# Substitutions in a minibinder against Lacticaseibacillus acetyl-CoA carboxylase

The starting design is a 73-residue minibinder whose three helices sit against acetyl-CoA carboxylase from Lacticaseibacillus. The target sequence may represent only one domain.

Starting design: DKAMYALLDKLNAMIDDSFLKEMKAYFERELGLTGKSKEENTNYVKATISLAVYNYFEELEEAAAGGGESENQ

Target: MSKDGDIINARIDQLFLRRSHTRYWITLVDDRYNHSYNFFFNIIPQKQRHRSIPLHSLPSGDLARLEATLTAIRHHTQLSIEIRGFQGLRWPSDGNLIQKRRRADEA

Folding the sequences together gives this model.
Amino acid sequence: MSKDGDIINARIDQLFLRRSHTRYWITLVDDRYNHSYNFFFNIIPQKQRHRSIPLHSLPSGDLARLEATLTAIRHHTQLSIEIRGFQGLRWPSDGNLIQKRRRADEA
Amino acid sequence: DKAMYALLDKLNAMIDDSFLKEMKAYFERELGLTGKSKEENTNYVKATISLAVYNYFEELEEAAAGGGESENQ
């Protein structure tokens, strides 16, 4: 069990109030400026603005730690995880791409 | 990316104790997140700024690539 995952999952539980007509999902960003992997909790209440709330950050460079963190999150919640900024990077565990589609390629 | 990092440098230079205090109060009041250390709160603010800047530059790039560039607008 990842300590980072425990922190994130506790904060998800604080924020995921399961309000009706509200969309929730998680975003993971490779922040090359701050050298960190940043997790955000997204909330869009019906007819209101989208809010992205920082959950936790990991130092860049440790993809094994990141993968363990994602595994812990996925075991805890059914919320979708949007991945951004990981173009071309692969998981050391299986060699699969971390981000399957780059947003810039679609634009 | 030089323009993006230049903006990030300027915005990060604006992070002082007063700004962090205001952002912490906002996140606690509006989002219900409490118990953060000073270091975590600083990282929280930095991550939020980076996301906003990344989104801004993505919007500019999309406008330039897929939109009508208007020299007269």
């Amino acid at each position: 069990m990842s300590k980072d995952g425990d922190i994130i999952n506790a904060r998800i539980d604080q924020l995921f109030l399961r309000r009706s007509h509200t969309r929730y999902w998680i975003t993971l960003v490779d922040d090359r400026y701050n050298h960190s992997y940043n997790f955000f909790f997204n909330i869009i209440p019906q007819k209101q603005r989208h809010r992205s709330i920082p959950l936790h950050s990991l130092p860049s460079g440790d993809l094994a730690r990141l993968e363990a963190t994602l595994t812990a999150i996925r075991h805890h919640t059914q919320l979708s995880i949007e991945i951004r900024g990981f173009q071309g990077l692969r998981w050391p565990s299986d060699g699969n791409l971390i981000q399957k589609r780059r947003r810039a390629d679609e634009a | 990316d030089k323009a993006m990092y230049a903006l990030l440098d300027k915005l990060n230079a604006m992070i002082d104790d007063s700004f962090l205090k205001e952002m912490k109060a906002y996140f606690e009041r509006e989002l219900g997140l409490t118990g953060k250390s000073k270091e975590e709160n600083t990282n929280y603010v930095k991550a939020t700024i980076s996301l906003a800047v990344y989104n801004y530059f993505e919007e500019l790039e999309e406008a330039a690539a897929g939109g009508g560039e208007s020299e007269n607008q």

Helix 3 lies across the target's strands, with Y44 against target P54, A47 and L51 against target F40, and Y54 over target V29 and D31. Its E40 and E58 form salt bridges with target R11 and R84, respectively. Helix 1 gathers around target Y33, and helix 2 brings L31 to target I53. Residues not labelled as the target's belong to the binder.

All structures and effects described here are computed predictions, untested by experiment. Each step is made on the incumbent, the best design so far, and compared with it.

1. Introducing E40R is predicted to leave binding about intact. The helix 3 glutamate pairs with target R11, whereas arginine carries the wrong charge for that pairing and finds no lasting partner. The salt bridge appears dispensable here, although new contacts elsewhere, such as L33 with target P54, may compensate. The starting design remains the incumbent.

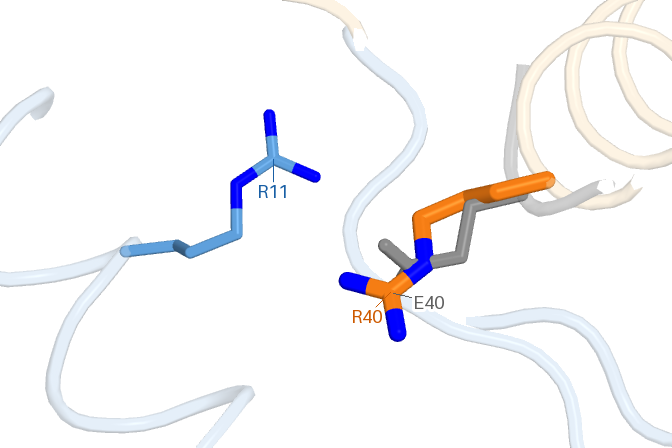
E40R beside target R11, with the old side chain in gray, the new one in orange and the target in blue. Here and below, any dashes link polar atoms that lie close in one sampled model; the description keeps to bonds found in a majority of the models.

2. The L31Y variant's predicted affinity rises above the incumbent's. Tyrosine keeps the helix 2 contact with target I53 and also reaches target R51, so its larger ring plausibly covers more of the strand. L33 settles against target P54, while the E40 salt bridge is lost. L31Y is carried forward.

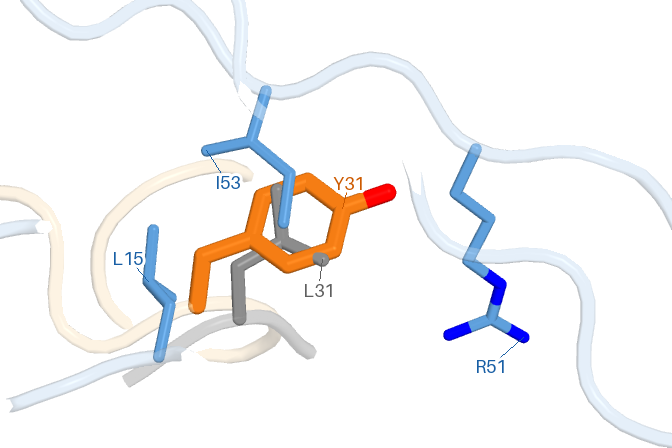
L31Y with target L15, R51 and I53.

3. Computed affinity following Y44L turns out higher. In the incumbent, this helix 3 tyrosine rests on target P54 and hydrogen-bonds to target R11. Leucine keeps only the proline contact, but E40 regains its bridge to target R11 and Y31 meets target L15. A smaller side chain may let the neighbours seat better. Y44L is kept.

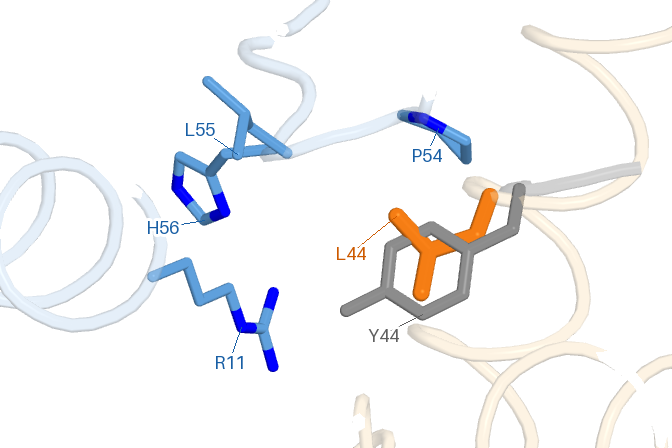
Y44L with target R11, P54, L55 and H56.

4. Once Y31T is made, the modelled interaction is undermined. Threonine still touches target L15 and I53, but the backbone hydrogen bond to target Q14 disappears, and new L33 contacts with target Q14 and L15 do not make up the difference. A short, beta-branched residue may suit this helical position poorly. Y31 stays.

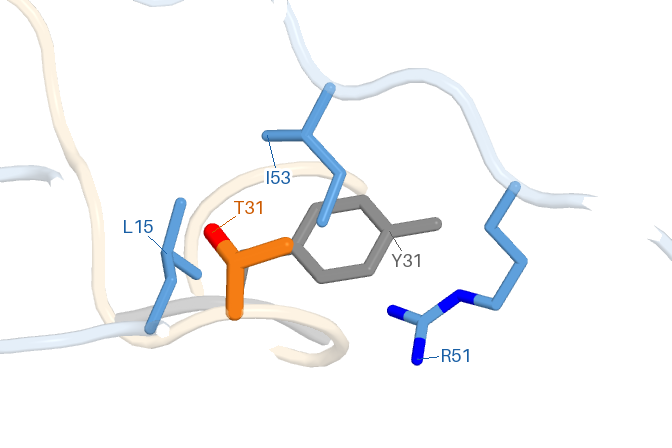
Y31T with target L15, R51 and I53.

5. Introducing K36L is expected to raise binding. The loop lysine only grazes target I7, and leucine only grazes target R11, so direct packing explains little. Removing a positive charge near that arginine is a likelier cause. L44 also gains contact with target H56, although Y31 leaves target L15 and T34 loses a backbone hydrogen bond to target R11. K36L joins the incumbent.

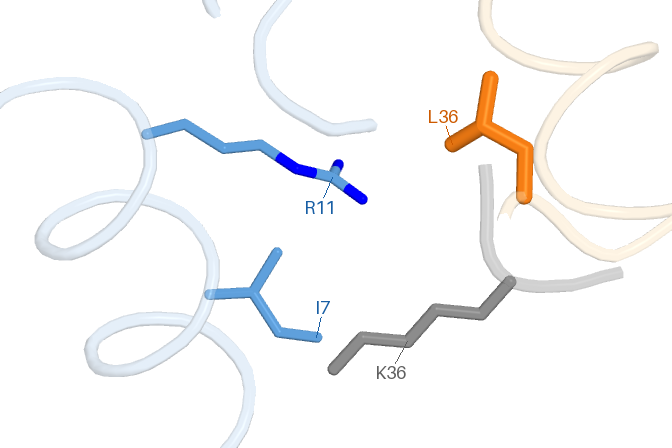
K36L with target I7 and R11.

6. The E62A variant's predicted affinity stays about level with the incumbent's. Neither side chain engages the target from this part of helix 3, and a new hydrogen bond from Y54 to the backbone of target Y33 brings no clear benefit. The substitution is not kept.

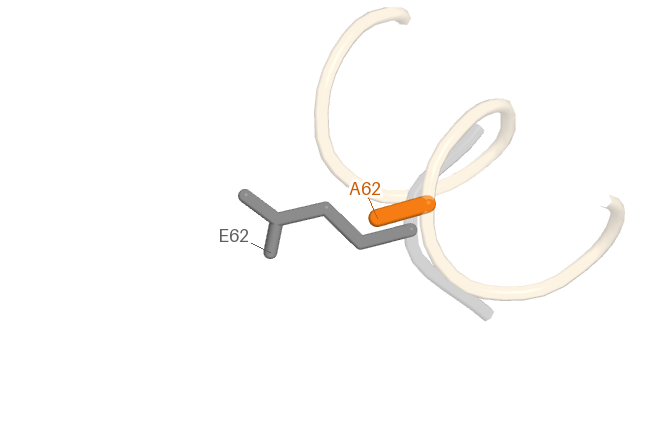
E62A, with no target residue near enough to be drawn.

7. Computed affinity following T48H turns out lower. The helix 3 threonine lightly brushes target F40 and P54, while histidine leans directly on the proline. The contacts do not explain the loss, though the ring may be too bulky for the space between helix and sheet. T48 stays.

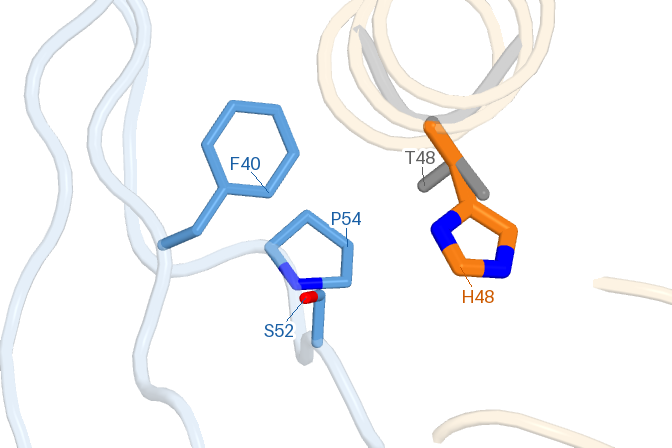
T48H with target F40, S52 and P54.

8. Once M23Q+Y54F is made, the modelled interaction is essentially preserved. Position 23 in helix 2 has no persistent partner on the target either way. Phenylalanine at 54 still covers target V29 and D31 but lacks the hydroxyl to bond with the aspartate, suggesting that this hydrogen bond adds little. Neither substitution is kept.

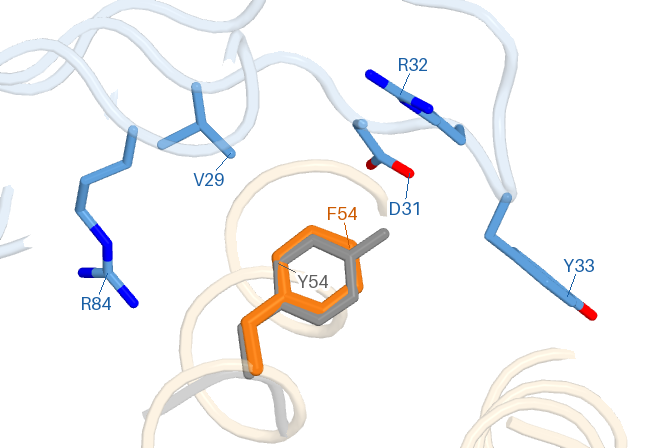
Y54F with target V29, D31, R32, Y33 and R84.

9. Introducing D9M is predicted to leave binding much as it is. The helix 1 aspartate lies against target Y33 and hydrogen-bonds to it, whereas methionine makes only glancing contact. The neighbouring Y5, L8 and N12 may be enough to hold that ring. The incumbent is unchanged.

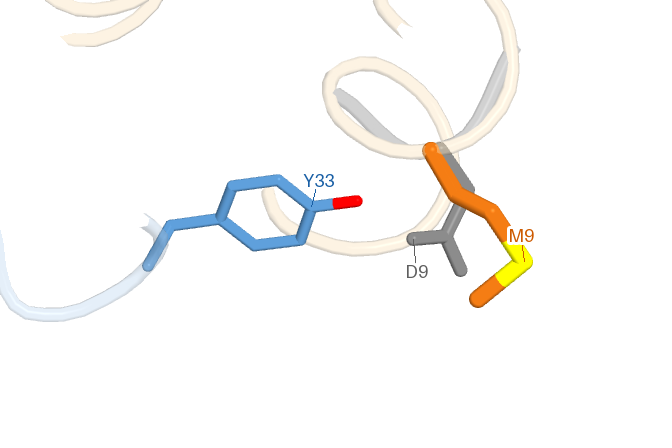
D9M with target Y33.

10. The A47W variant's predicted affinity sinks far below the incumbent's. Alanine fits against target N38 and F40; tryptophan loses the phenylalanine and extends to target H56 and S57. Elsewhere, F27 parts from target P54, L44 from target H56, and G32 from target Q14. These scattered losses suggest that the large ring props helix 3 away from the sheet. A47 stays.

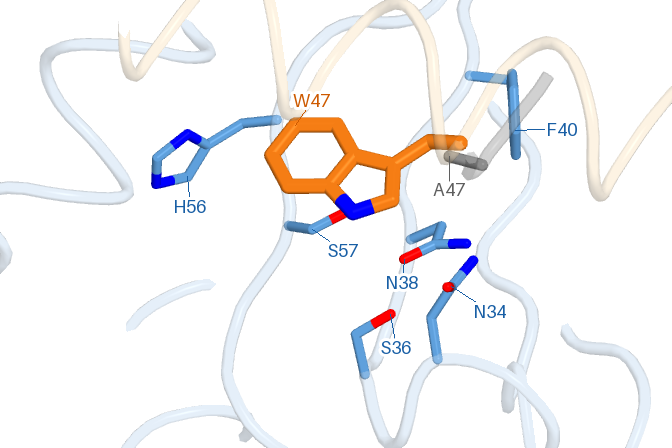
A47W with target N34, S36, N38, F40, H56 and S57.

11. Computed affinity following E40D+L44I turns out far lower. The shorter aspartate loses the salt bridge to target R11, and isoleucine keeps target P54 but loses target H56. Since step 1 tolerates losing that bridge, beta-branching at 44 is a reasonable suspect, but neither substitution is tested alone. Both are discarded.

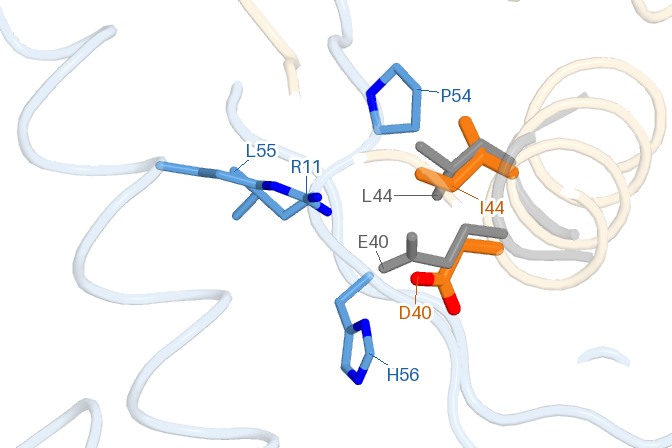
E40D+L44I with target R11, P54, L55 and H56.

12. Once E58D is made, the modelled interaction holds at about the incumbent's level. Both acids form the salt bridge from helix 3 to target R84, whose long, flexible side chain can presumably accommodate the shorter reach. E58 stays.

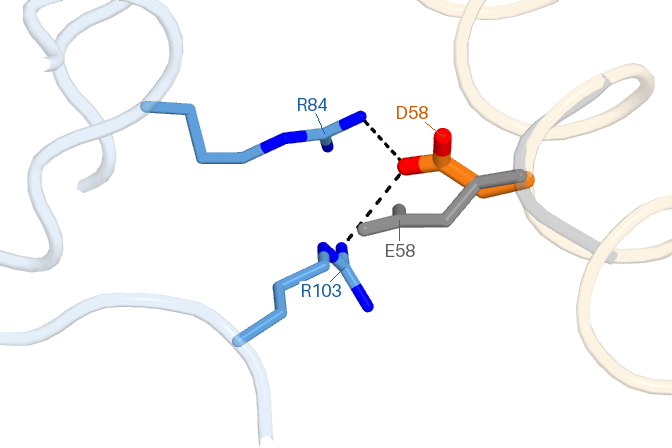
E58D with target R84 and R103.

13. Introducing D1S+L44A is expected to raise binding. Position 1 makes no lasting target contact in either form. Alanine at 44 gives up target H56 but retains target P54, while Y31 gains target R51, L33 gains target P54, and D9 loses its packing against target Y33. Less bulk at 44 may let helix 2 and its loop settle closer, though a contribution from D1S cannot be excluded. Both are carried forward.

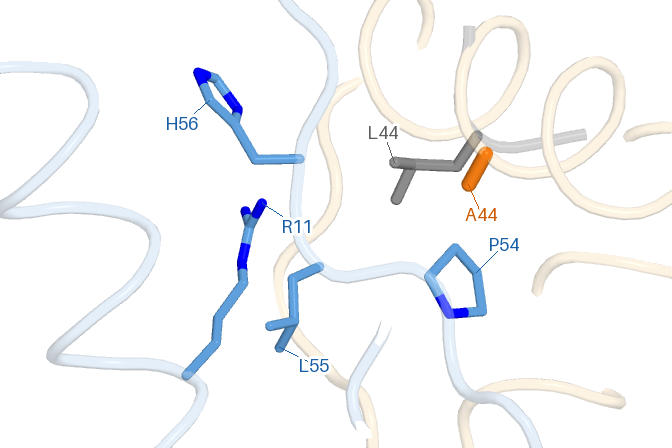
L44A with target R11, P54, L55 and H56.

14. The Y31D+Y54F variant's predicted affinity stays roughly level with the incumbent's. Aspartate at binder position 31 keeps target I53 and loses target P54, but forms a salt bridge with target R51 that may replace the ring's packing. F54 still covers target V29 and D31, without the hydrogen bonds to target D31 and the backbone of target Y33. Neither is kept.

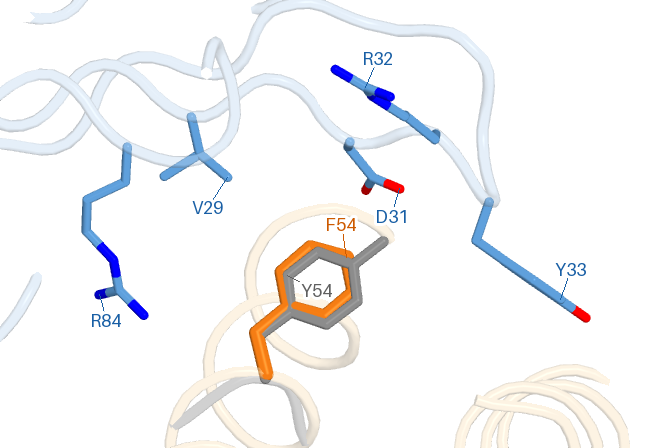
Y54F with target V29, D31, R32, Y33 and R84.

15. Computed affinity following F27Y turns out about unchanged. Either aromatic ring reaches from helix 2 to lie against target P54, and the added hydroxyl finds no partner on the target. F27 stays.

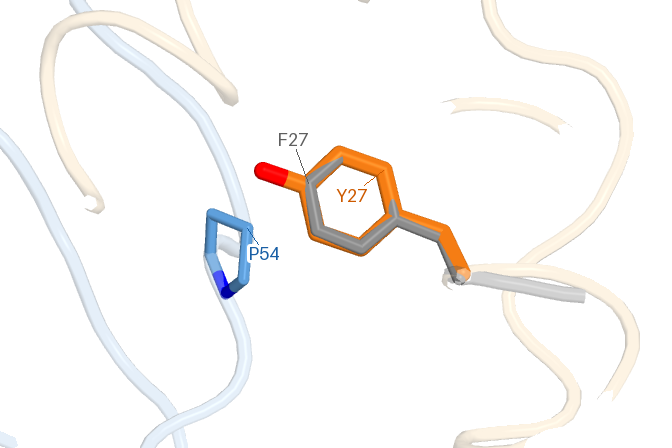
F27Y with target P54.

16. Once G32Y is made, the modelled interaction remains comparable to the incumbent's. The loop glycine makes a backbone hydrogen bond to target Q14, which tyrosine merely skims. That bond appears inessential, and the ring adds no substantial contact. G32 stays.

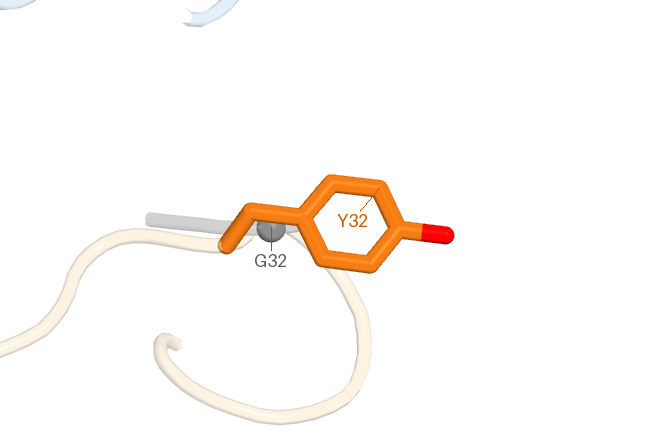
G32Y, with no target residue near enough to be drawn.

The best design is the incumbent from step 13, which differs from the start by D1S+L31Y+K36L+Y44A. It is predicted to bind far better than the start, and its interface is modelled with confidence.

Final design: SKAMYALLDKLNAMIDDSFLKEMKAYFEREYGLTGLSKEENTNAVKATISLAVYNYFEELEEAAAGGGESENQ

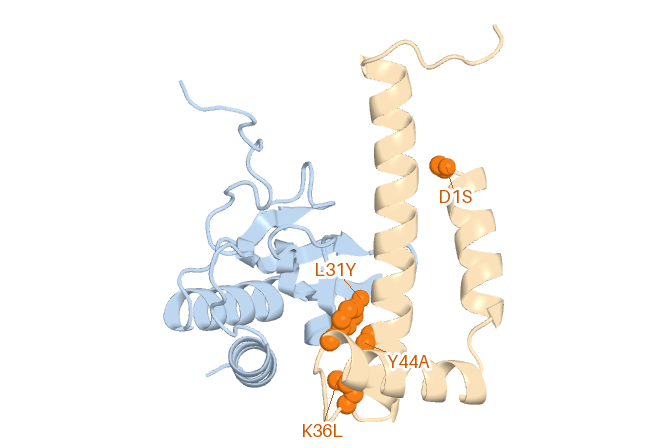
The final complex, with the target in pale blue, the binder in pale orange and side chains that differ from the start as orange spheres.

The predictions favor a binder whose helix 3 lies close against the target's strands. Alanine suits position 47, over target N38 and F40, with L51 adding hydrophobic contact alongside. At 44, over target P54, leucine outperforms tyrosine, and alanine, tested with D1S, does better still. Around this core, the models favor tyrosine at 31 along target R51 and I53, although an aspartate pairing with that arginine is tolerated alongside Y54F. They also prefer leucine to lysine at 36, near target R11.

Other contacts are more permissive. Phenylalanine or tyrosine serves at 27 and 54, either acid at 58 pairs with target R84, and the polar contacts of D9, G32 and E40 can each be lost with little predicted cost in the backgrounds tried. Several interface residues are never varied, so their preferences remain open, including Y5, L8 and N12 around target Y33, L33 against target I53 and P54, S50 bonding to target D31 and N34, and N55 bonding to target R84.

The predictions argue against threonine at 31 and histidine at 48, and most strongly against tryptophan at 47 and the combination of aspartate at 40 with isoleucine at 44.